Researcher: A tyrosine on a helix of the target, a DUF2442 domain-containing protein from Cyanophyceae, sits among the side chains of a 77-residue minibinder.

The target sequence is MICPKITSAKIIENYTLLVTFSNHQTRKYNCEKLTENPAFLPLKQYSFFKNFQIDPSGSGIVWNDEIDISEYEIWTNGIQESALDQLSTSVNPDHD

The starting binder is NPVLSEEEKYRIFAAVMKEAAKRRFIEFDPESPEGTFAKSGISLVKFAKILKELGASEGEIEQMIAYFERIIAKYLQ

Structure prediction before any mutation:
Amino acid sequence: MICPKITSAKIIENYTLLVTFSNHQTRKYNCEKLTENPAFLPLKQYSFFKNFQIDPSGSGIVWNDEIDISEYEIWTNGIQESALDQLSTSVNPDHD
Amino acid sequence: NPVLSEEEKYRIFAAVMKEAAKRRFIEFDPESPEGTFAKSGISLVKFAKILKELGASEGEIEQMIAYFERIIAKYLQ
Repeated sequence: MICPKITSAKIIENYTLLVTFSNHQTRKYNCEKLTENPAFLPLKQYSFFKNFQIDPSGSGIVWNDEIDISEYEIWTNGIQESALDQLSTSVNPDHD
Repeated sequence: NPVLSEEEKYRIFAAVMKEAAKRRFIEFDPESPEGTFAKSGISLVKFAKILKELGASEGEIEQMIAYFERIIAKYLQ
């Protein structure tokens, strides 16, 4: 199985990214757990966390030269979002 | 550049995993570089950067990028 590449990412909650892949699927990835590792402590600062970039080849989310996470980490350990969850942002909760 | 054998690719992969382990505060297991790969979560970009820092040529880096993609594919099975 070939890992899909990241095409876009946005912040949906504190420290949680919604990541869209080249196969049009998404994953929610909570970055807060990463900060238990000293290598990722800067992510505790929201201003640092929000200043991410997507690697041009879609191979990761990058905050700086030292701090990144791979697409396969997000694909493997992220929470899969249903098609209904992906559509929910465009409609008032009133379903009629 | 000469074509790297599979044994050479594995040794280079292990060397990169050792360095990745240092950077991510993970204990490196020389008997299981794949375990380090799984724990480290390093991107292909970081993998390639470490290869350059270790002195790999552009041809070697190209071959090792392909090798790393195979490792990812195997990990996802």

How do they meet?

Modeller: All structures and binding effects here are computed predictions, with no experimental measurement behind them. That tyrosine, target Y72, is surrounded by binder F37 from helix 2 and F68, I72 and Y75 from helix 4. The binder loop from G41 to S43 hydrogen-bonds to a target strand at D68 and S70. Binder R24 forms a salt bridge with that same D68, and binder F25 rests on target P38 and A39.

Researcher: Is mutating the binder with I72->K + L76->A bad news for binding?

Modeller: Yes, it is predicted to be bad news. Binder I72 lies against target Y72, and L76 against target C3 and W75. The candidate has no reliable pose. Adding charge and trimming a side chain probably spoil this hydrophobic patch, though the two effects cannot be separated.

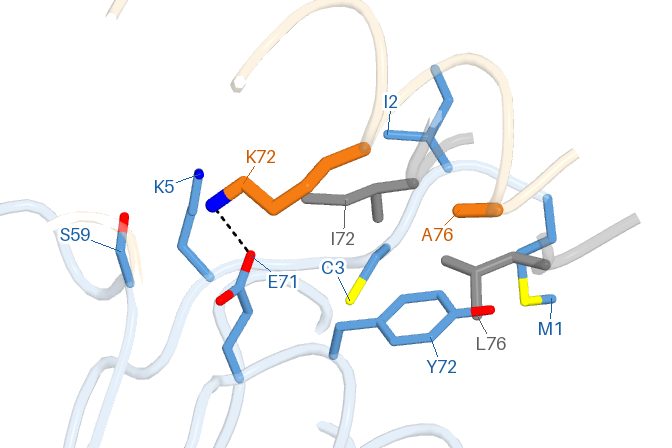
Binder I72->K + L76->A near target C3 and Y72, with old side chains gray, new ones orange and target residues blue. Dashes in these pictures mark polar contacts in a single prediction; the text counts only contacts that most of the models share.

Researcher: Does I42->L + K49->S give the target a stronger partner than the running best?

Modeller: No, a weaker one in the prediction. Binder I42 hydrogen-bonds through its backbone to target Y72, while K49 on helix 3 only grazes target D65 and E66. The candidate cannot be placed with confidence, so the cause stays open.

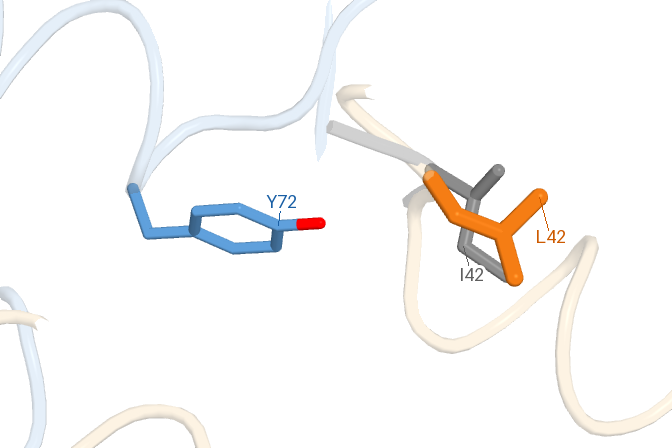
Binder I42->L beside target Y72.

Researcher: Is I42->V alone a gain or a loss?

Modeller: Seemingly a loss of predicted binding, again without a dependable pose. Valine is one carbon smaller but could make the same backbone bond to target Y72, so the contacts do not explain this.

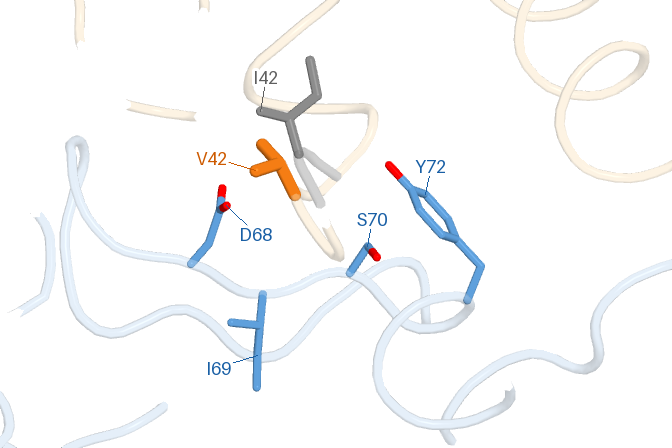
Binder I42->V laid onto the earlier pose, near target D68, S70 and Y72.

Researcher: How does S43->E + A73->E stack up against the running best?

Modeller: Behind it, as modelled, with its placement uncertain. Binder S43 hydrogen-bonds to target D68 and touches S70, whereas A73 on helix 4 hardly reaches target M1. A glutamate facing D68 may be repelled, but neither mutation is isolated.

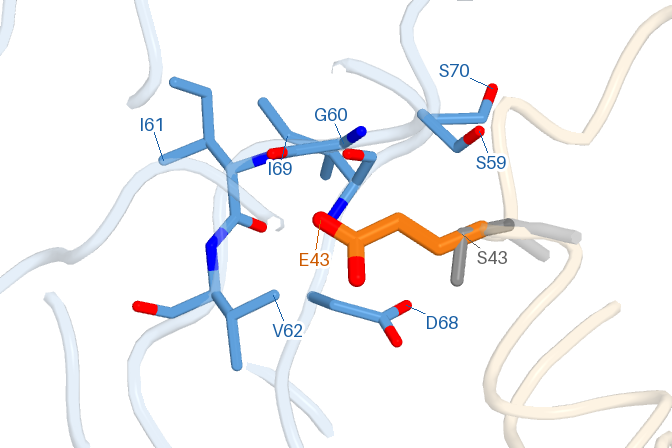
Binder S43->E laid onto the earlier pose, near target D68 and S70.

Researcher: Sort F37->E: stronger binder, weaker binder or no change?

Modeller: Weaker binder, by prediction. The ring of binder F37 leans on target Y72, and no convincing pose emerges with glutamate. A charged carboxylate is presumably a poor substitute for that aromatic surface.

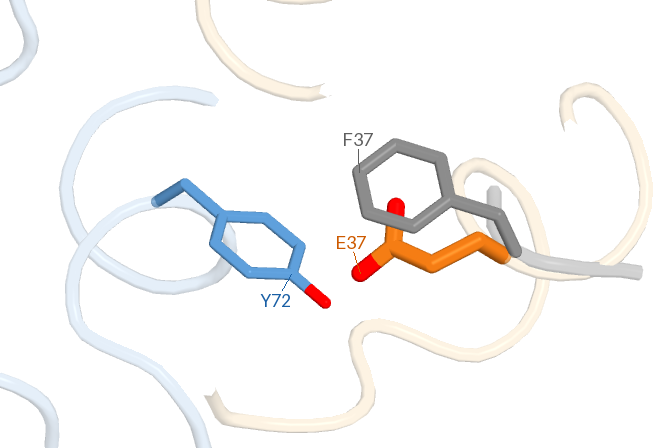
Binder F37->E laid onto the earlier pose, beside target Y72.

Researcher: Is Y75->L bad news for binding?

Modeller: No, it is very good news in the prediction, and becomes the running best. Leucine on helix 4 keeps the contact with target Y72. Binder R24 gains a hydrogen bond to the target's E66 backbone, binder S43 a backbone bond to target D68, and binder L44 a contact with target S59, although binder L76 leaves target W75. The smaller side chain may let the whole interface seat better.

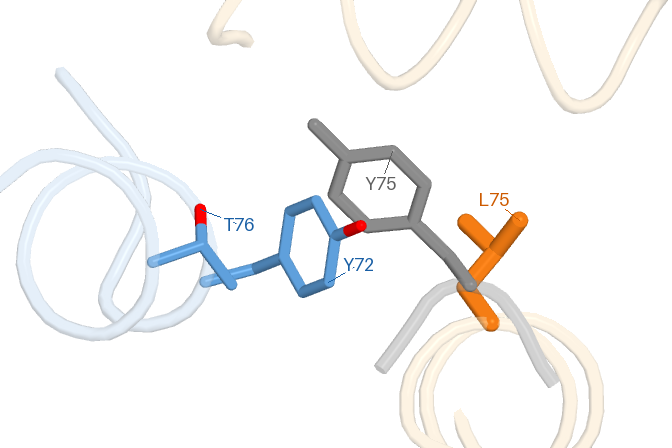
Binder Y75->L near target Y72 and T76.

Researcher: Does G41->T + L44->I + K46->N give the target a stronger partner?

Modeller: Yes, a stronger predicted partner, and all three carry forward. In the binder loop, T41 keeps the backbone bond to target S70 and adds contact with E73. On helix 3, I44 still touches target S59. Binder N46 trades lysine's bond to target D65 and salt bridge with E66 for hydrogen bonds to E66 and D68. Binder K49 now pairs with target D65 and E66, and binder V45 reaches target V62. No single mutation can take the credit.

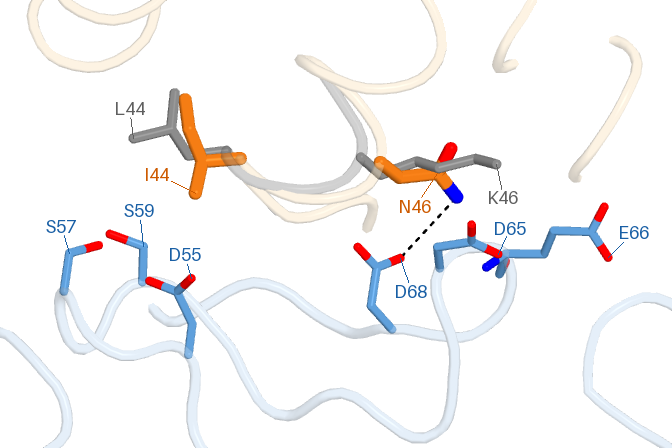
Binder L44->I + K46->N near target S59, D65, E66 and D68.

Researcher: How does I72->Y compare with the running best?

Modeller: Far behind it on computed binding. The binder's isoleucine touches target C3 and Y72. Tyrosine keeps the latter contact but leaves C3, and touches and hydrogen-bonds to target E71 instead. The spot seems to suit a compact aliphatic group, even when a ring offers an extra bond.

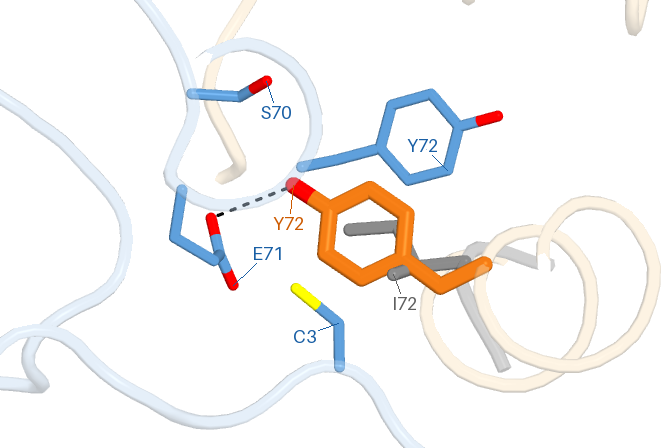
Binder I72->Y near target C3, E71 and Y72.

Researcher: Is K49->Q + A73->L + Q77->V a gain or a loss?

Modeller: Seemingly a large loss in the prediction. Neutral binder Q49 gives up the salt bridges to target D65 and E66, and binder N46 loses its bond to E66. Binder positions 73 and 77 have no steady partner beforehand; L73 now meets target C3, and the terminal V77 brushes target M1. The lost charge pairing is a plausible cause, though it is not isolated.

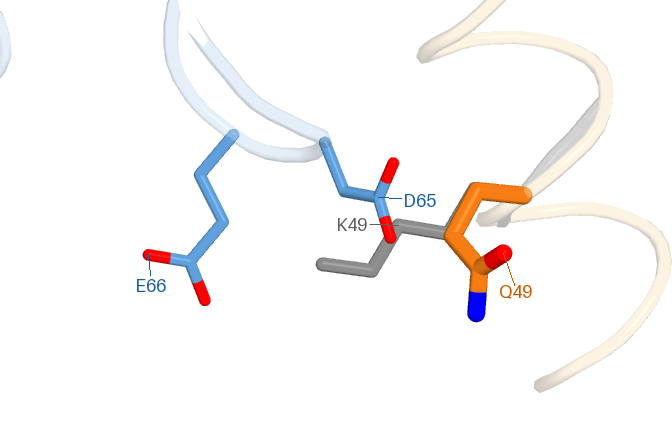
Binder K49->Q beside target D65 and E66.

Researcher: Which bin takes R24->L + F25->Y + F37->Y: stronger, weaker or unchanged?

Modeller: A much weaker predicted binder. On helix 1, L24 retains the contacts with target N37 and F40, but cannot reproduce arginine's salt bridge to D68 or its bonds to the E66 and D68 backbone. Both new tyrosines keep the phenylalanines' partners, target P38 and A39 for one and Y72 for the other. Losing arginine probably hurts, but the added hydroxyls may too.

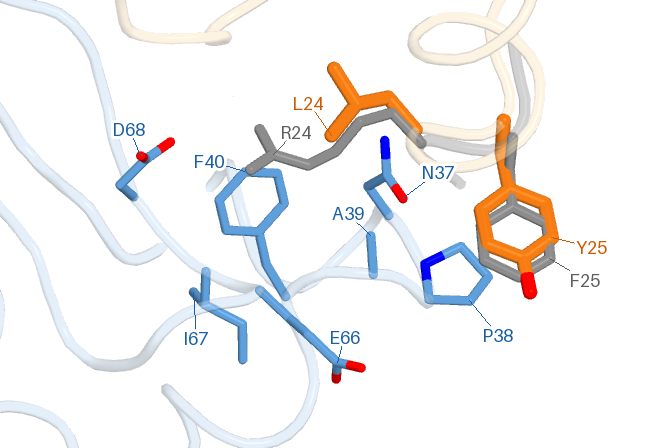
Binder R24->L + F25->Y near target P38, A39, F40 and D68.

Researcher: Is F25->G bad news for binding?

Modeller: Yes, very bad news, as computed. From its loop, binder F25 covers target P38 and A39; with glycine, no trustworthy pose appears. Removing the ring takes away nonpolar surface and may also loosen the loop.

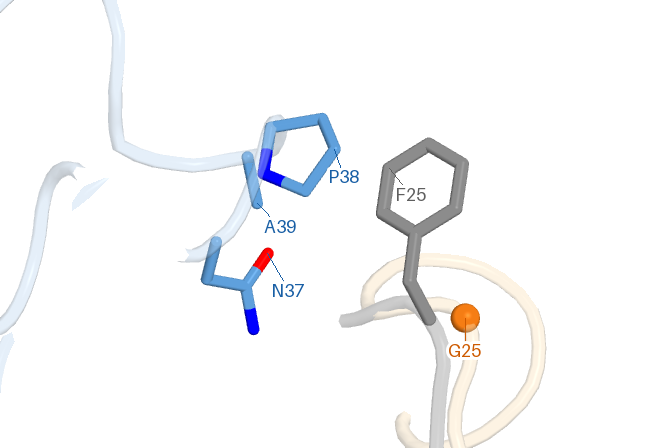
Binder F25->G laid onto the earlier pose, near target N37, P38 and A39.

Researcher: Does I44->Q + N46->L make a stronger partner than the running best?

Modeller: Yes, it is expected to be stronger, and both mutations stay. Binder Q44 still touches target S59 and now hydrogen-bonds to it. Binder L46 replaces a hydrogen bond to target E66 with packing against it, while keeping its backbone bond to D68. Binder R23 also gains a salt bridge to target E66, although binder E53 brings a like charge close. Either mutation could account for the gain.

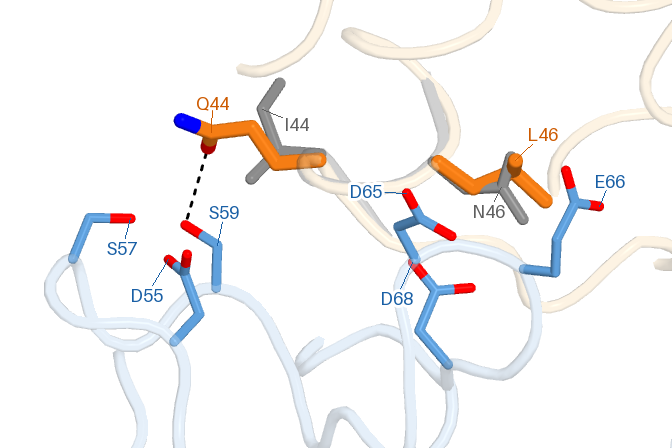
Binder I44->Q + N46->L near target S59, E66 and D68.

Researcher: Is V45->L + L46->E + A73->E a gain or a loss?

Modeller: Seemingly a heavy loss of modelled binding, with no settled pose. Binder V45 nestles among target D55, V62 and D65, binder L46 lies on target E66, and binder A73 only skims target M1. Crowding at 45 or an acid at 46 facing this acidic surface could be responsible, but the mutations come together.

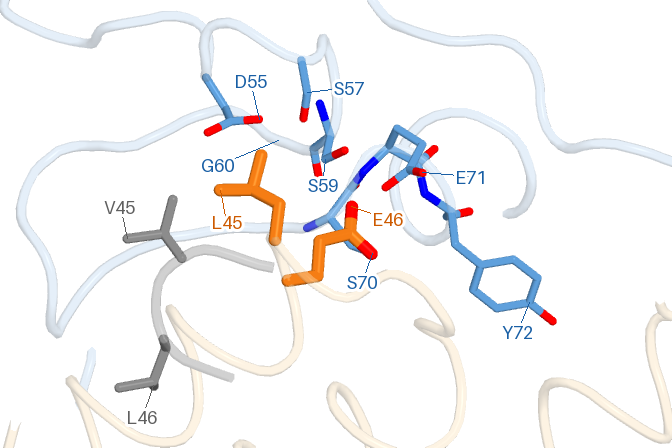
Binder V45->L + L46->E laid onto the earlier pose, with target D55, S59 and S70.

Researcher: Where does F25->N stand against the running best?

Modeller: Far behind it in the prediction. Asparagine hydrogen-bonds to target N37 but abandons P38 and A39. Binder R23 loses its salt bridge, and binder S43 loses part of its hold on target D68. Here a polar bond apparently cannot replace the ring's packing.

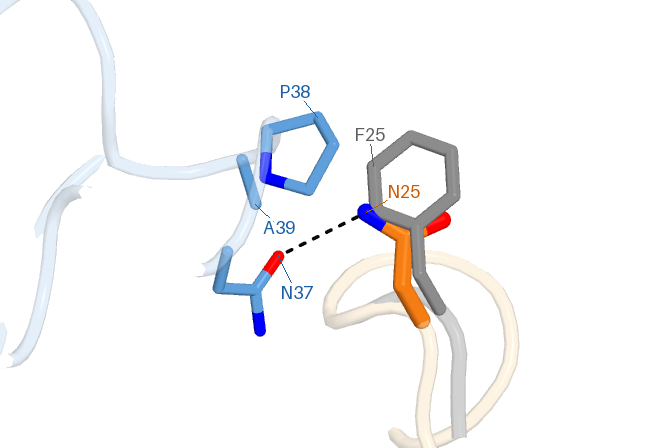
Binder F25->N near target N37, P38 and A39.

Researcher: Sort S43->Y: stronger, weaker or no change?

Modeller: Much weaker, as modelled. Tyrosine spreads over target D55, S59, G60 and V62 and bonds to D55, but serine's hydrogen bonds to target D68 disappear. So does the bond from binder R24 to that residue's backbone. A small, well-placed hydroxyl seems to matter more than broad contact.

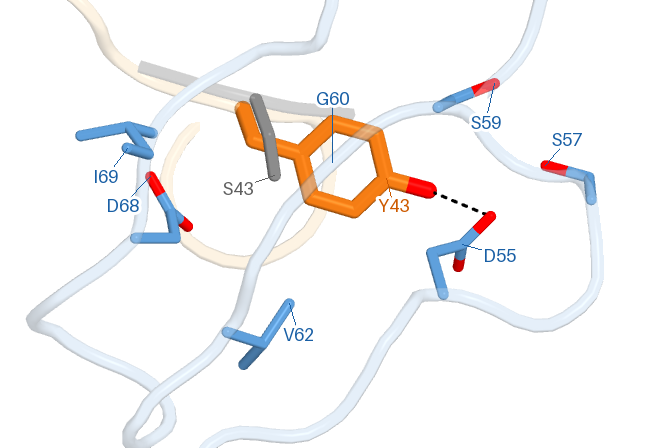
Binder S43->Y near target D55, S59, V62 and D68.

Researcher: Is R24->Q + L76->K bad news for binding?

Modeller: Yes, predicted binding falls sharply. Binder Q24, like leucine there, loses arginine's links to target E66 and D68. On helix 4, K76 still touches target C3 and Y72 but leaves M1, and puts a charge in a largely nonpolar patch. Both mutations could contribute.

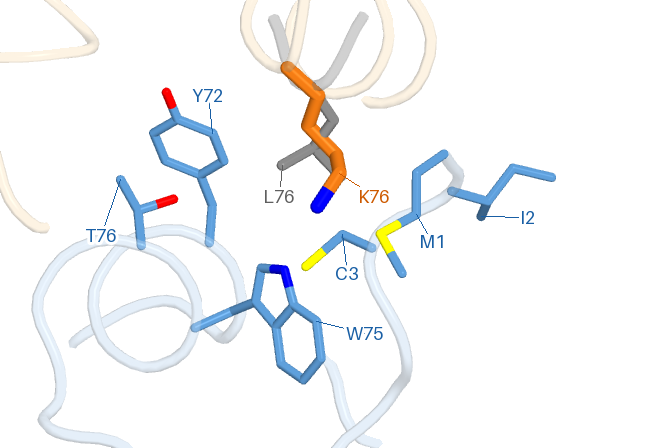
Binder L76->K near target M1, C3 and Y72.

Researcher: Does I72->W give the target a stronger partner?

Modeller: No, a far weaker one by computation. Tryptophan stays on target Y72 but exchanges C3 for E71, just as tyrosine does. Together they suggest that large rings fit this binder position poorly.

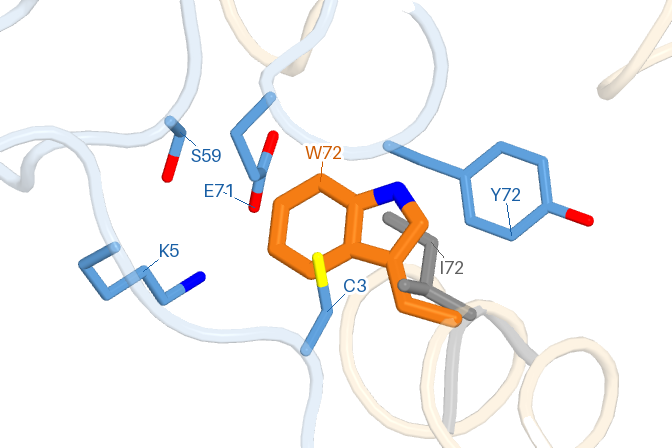
Binder I72->W near target C3, E71 and Y72.

Researcher: Is F25->N + T41->G + I42->A a gain or a loss?

Modeller: Seemingly neither; the prediction is a wash, and the running best stays. Binder N25 again swaps packing for a bond to target N37. Binder G41 keeps the backbone bond to target S70 but loses E73, and A42, like isoleucine, scarcely meets the target. Since F25->N alone fares so poorly, the smaller loop residues may compensate, but the contacts do not show how.

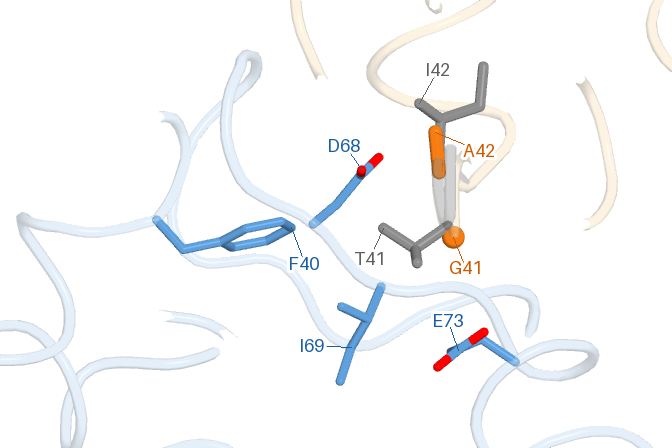
Binder T41->G + I42->A near target F40, D68, I69 and E73.

Researcher: How does F37->Y alone stack up against the running best?

Modeller: Far behind it on predicted binding. The ring still meets target Y72, but binder T41 and S43 lose their backbone bonds to target S70 and D68, and binder R23 loses its salt bridge. The added hydroxyl may shift the neighbouring loop on the target strand.

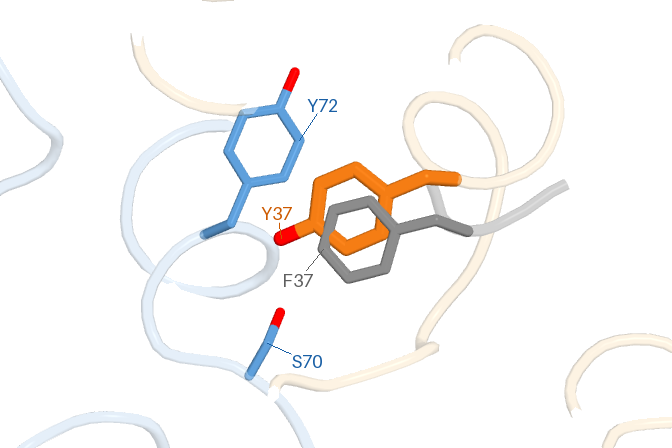
Binder F37->Y near target S70 and Y72.

Researcher: Which design is best overall?

Modeller: The one carrying G41->T + L44->Q + K46->L + Y75->L relative to the start. It is predicted to bind far better than the starting design, with a confidently modelled interface.

Its sequence is NPVLSEEEKYRIFAAVMKEAAKRRFIEFDPESPEGTFAKSTISQVLFAKILKELGASEGEIEQMIAYFERIIAKLLQ

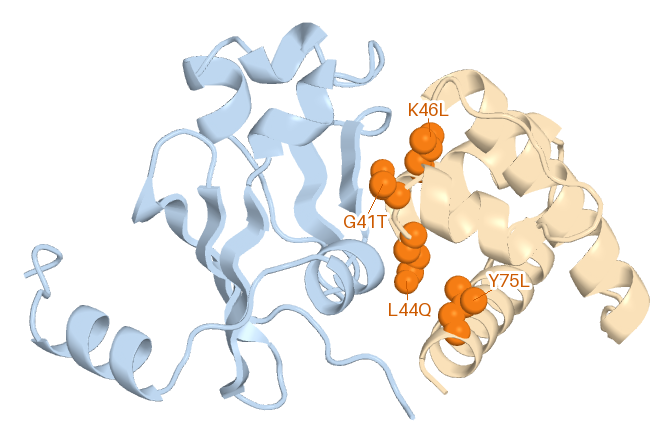
The whole final complex, with the target pale blue, the binder pale orange and side chains that differ from the start as orange spheres.

Researcher: What does this target want from a binder?

Modeller: Around target Y72 and C3, the predictions favor a closely fitted hydrophobic cluster: binder F37, I72, L75 and L76. Leucine is preferred to tyrosine at 75, while large rings at 72, or tyrosine or glutamate at 37, are disfavored.

Along the target's acidic stretch from D65 to D68, they favor positive partners in binder R24 and K49, though that evidence comes from combined mutations. They also favor a small hydrogen-bonding serine at binder 43 and backbone pairing between binder 41 and target S70. On helix 3, the preferred combination is polar Q44 facing target S59, with nonpolar V45 and L46 beside it. Over target P38 and A39, they favor the ring of binder F25, although one combination tolerates its loss.

They argue against new acids facing the acidic stretch, and against side chains that add contacts at the cost of the loop's hydrogen bonds to the target strand.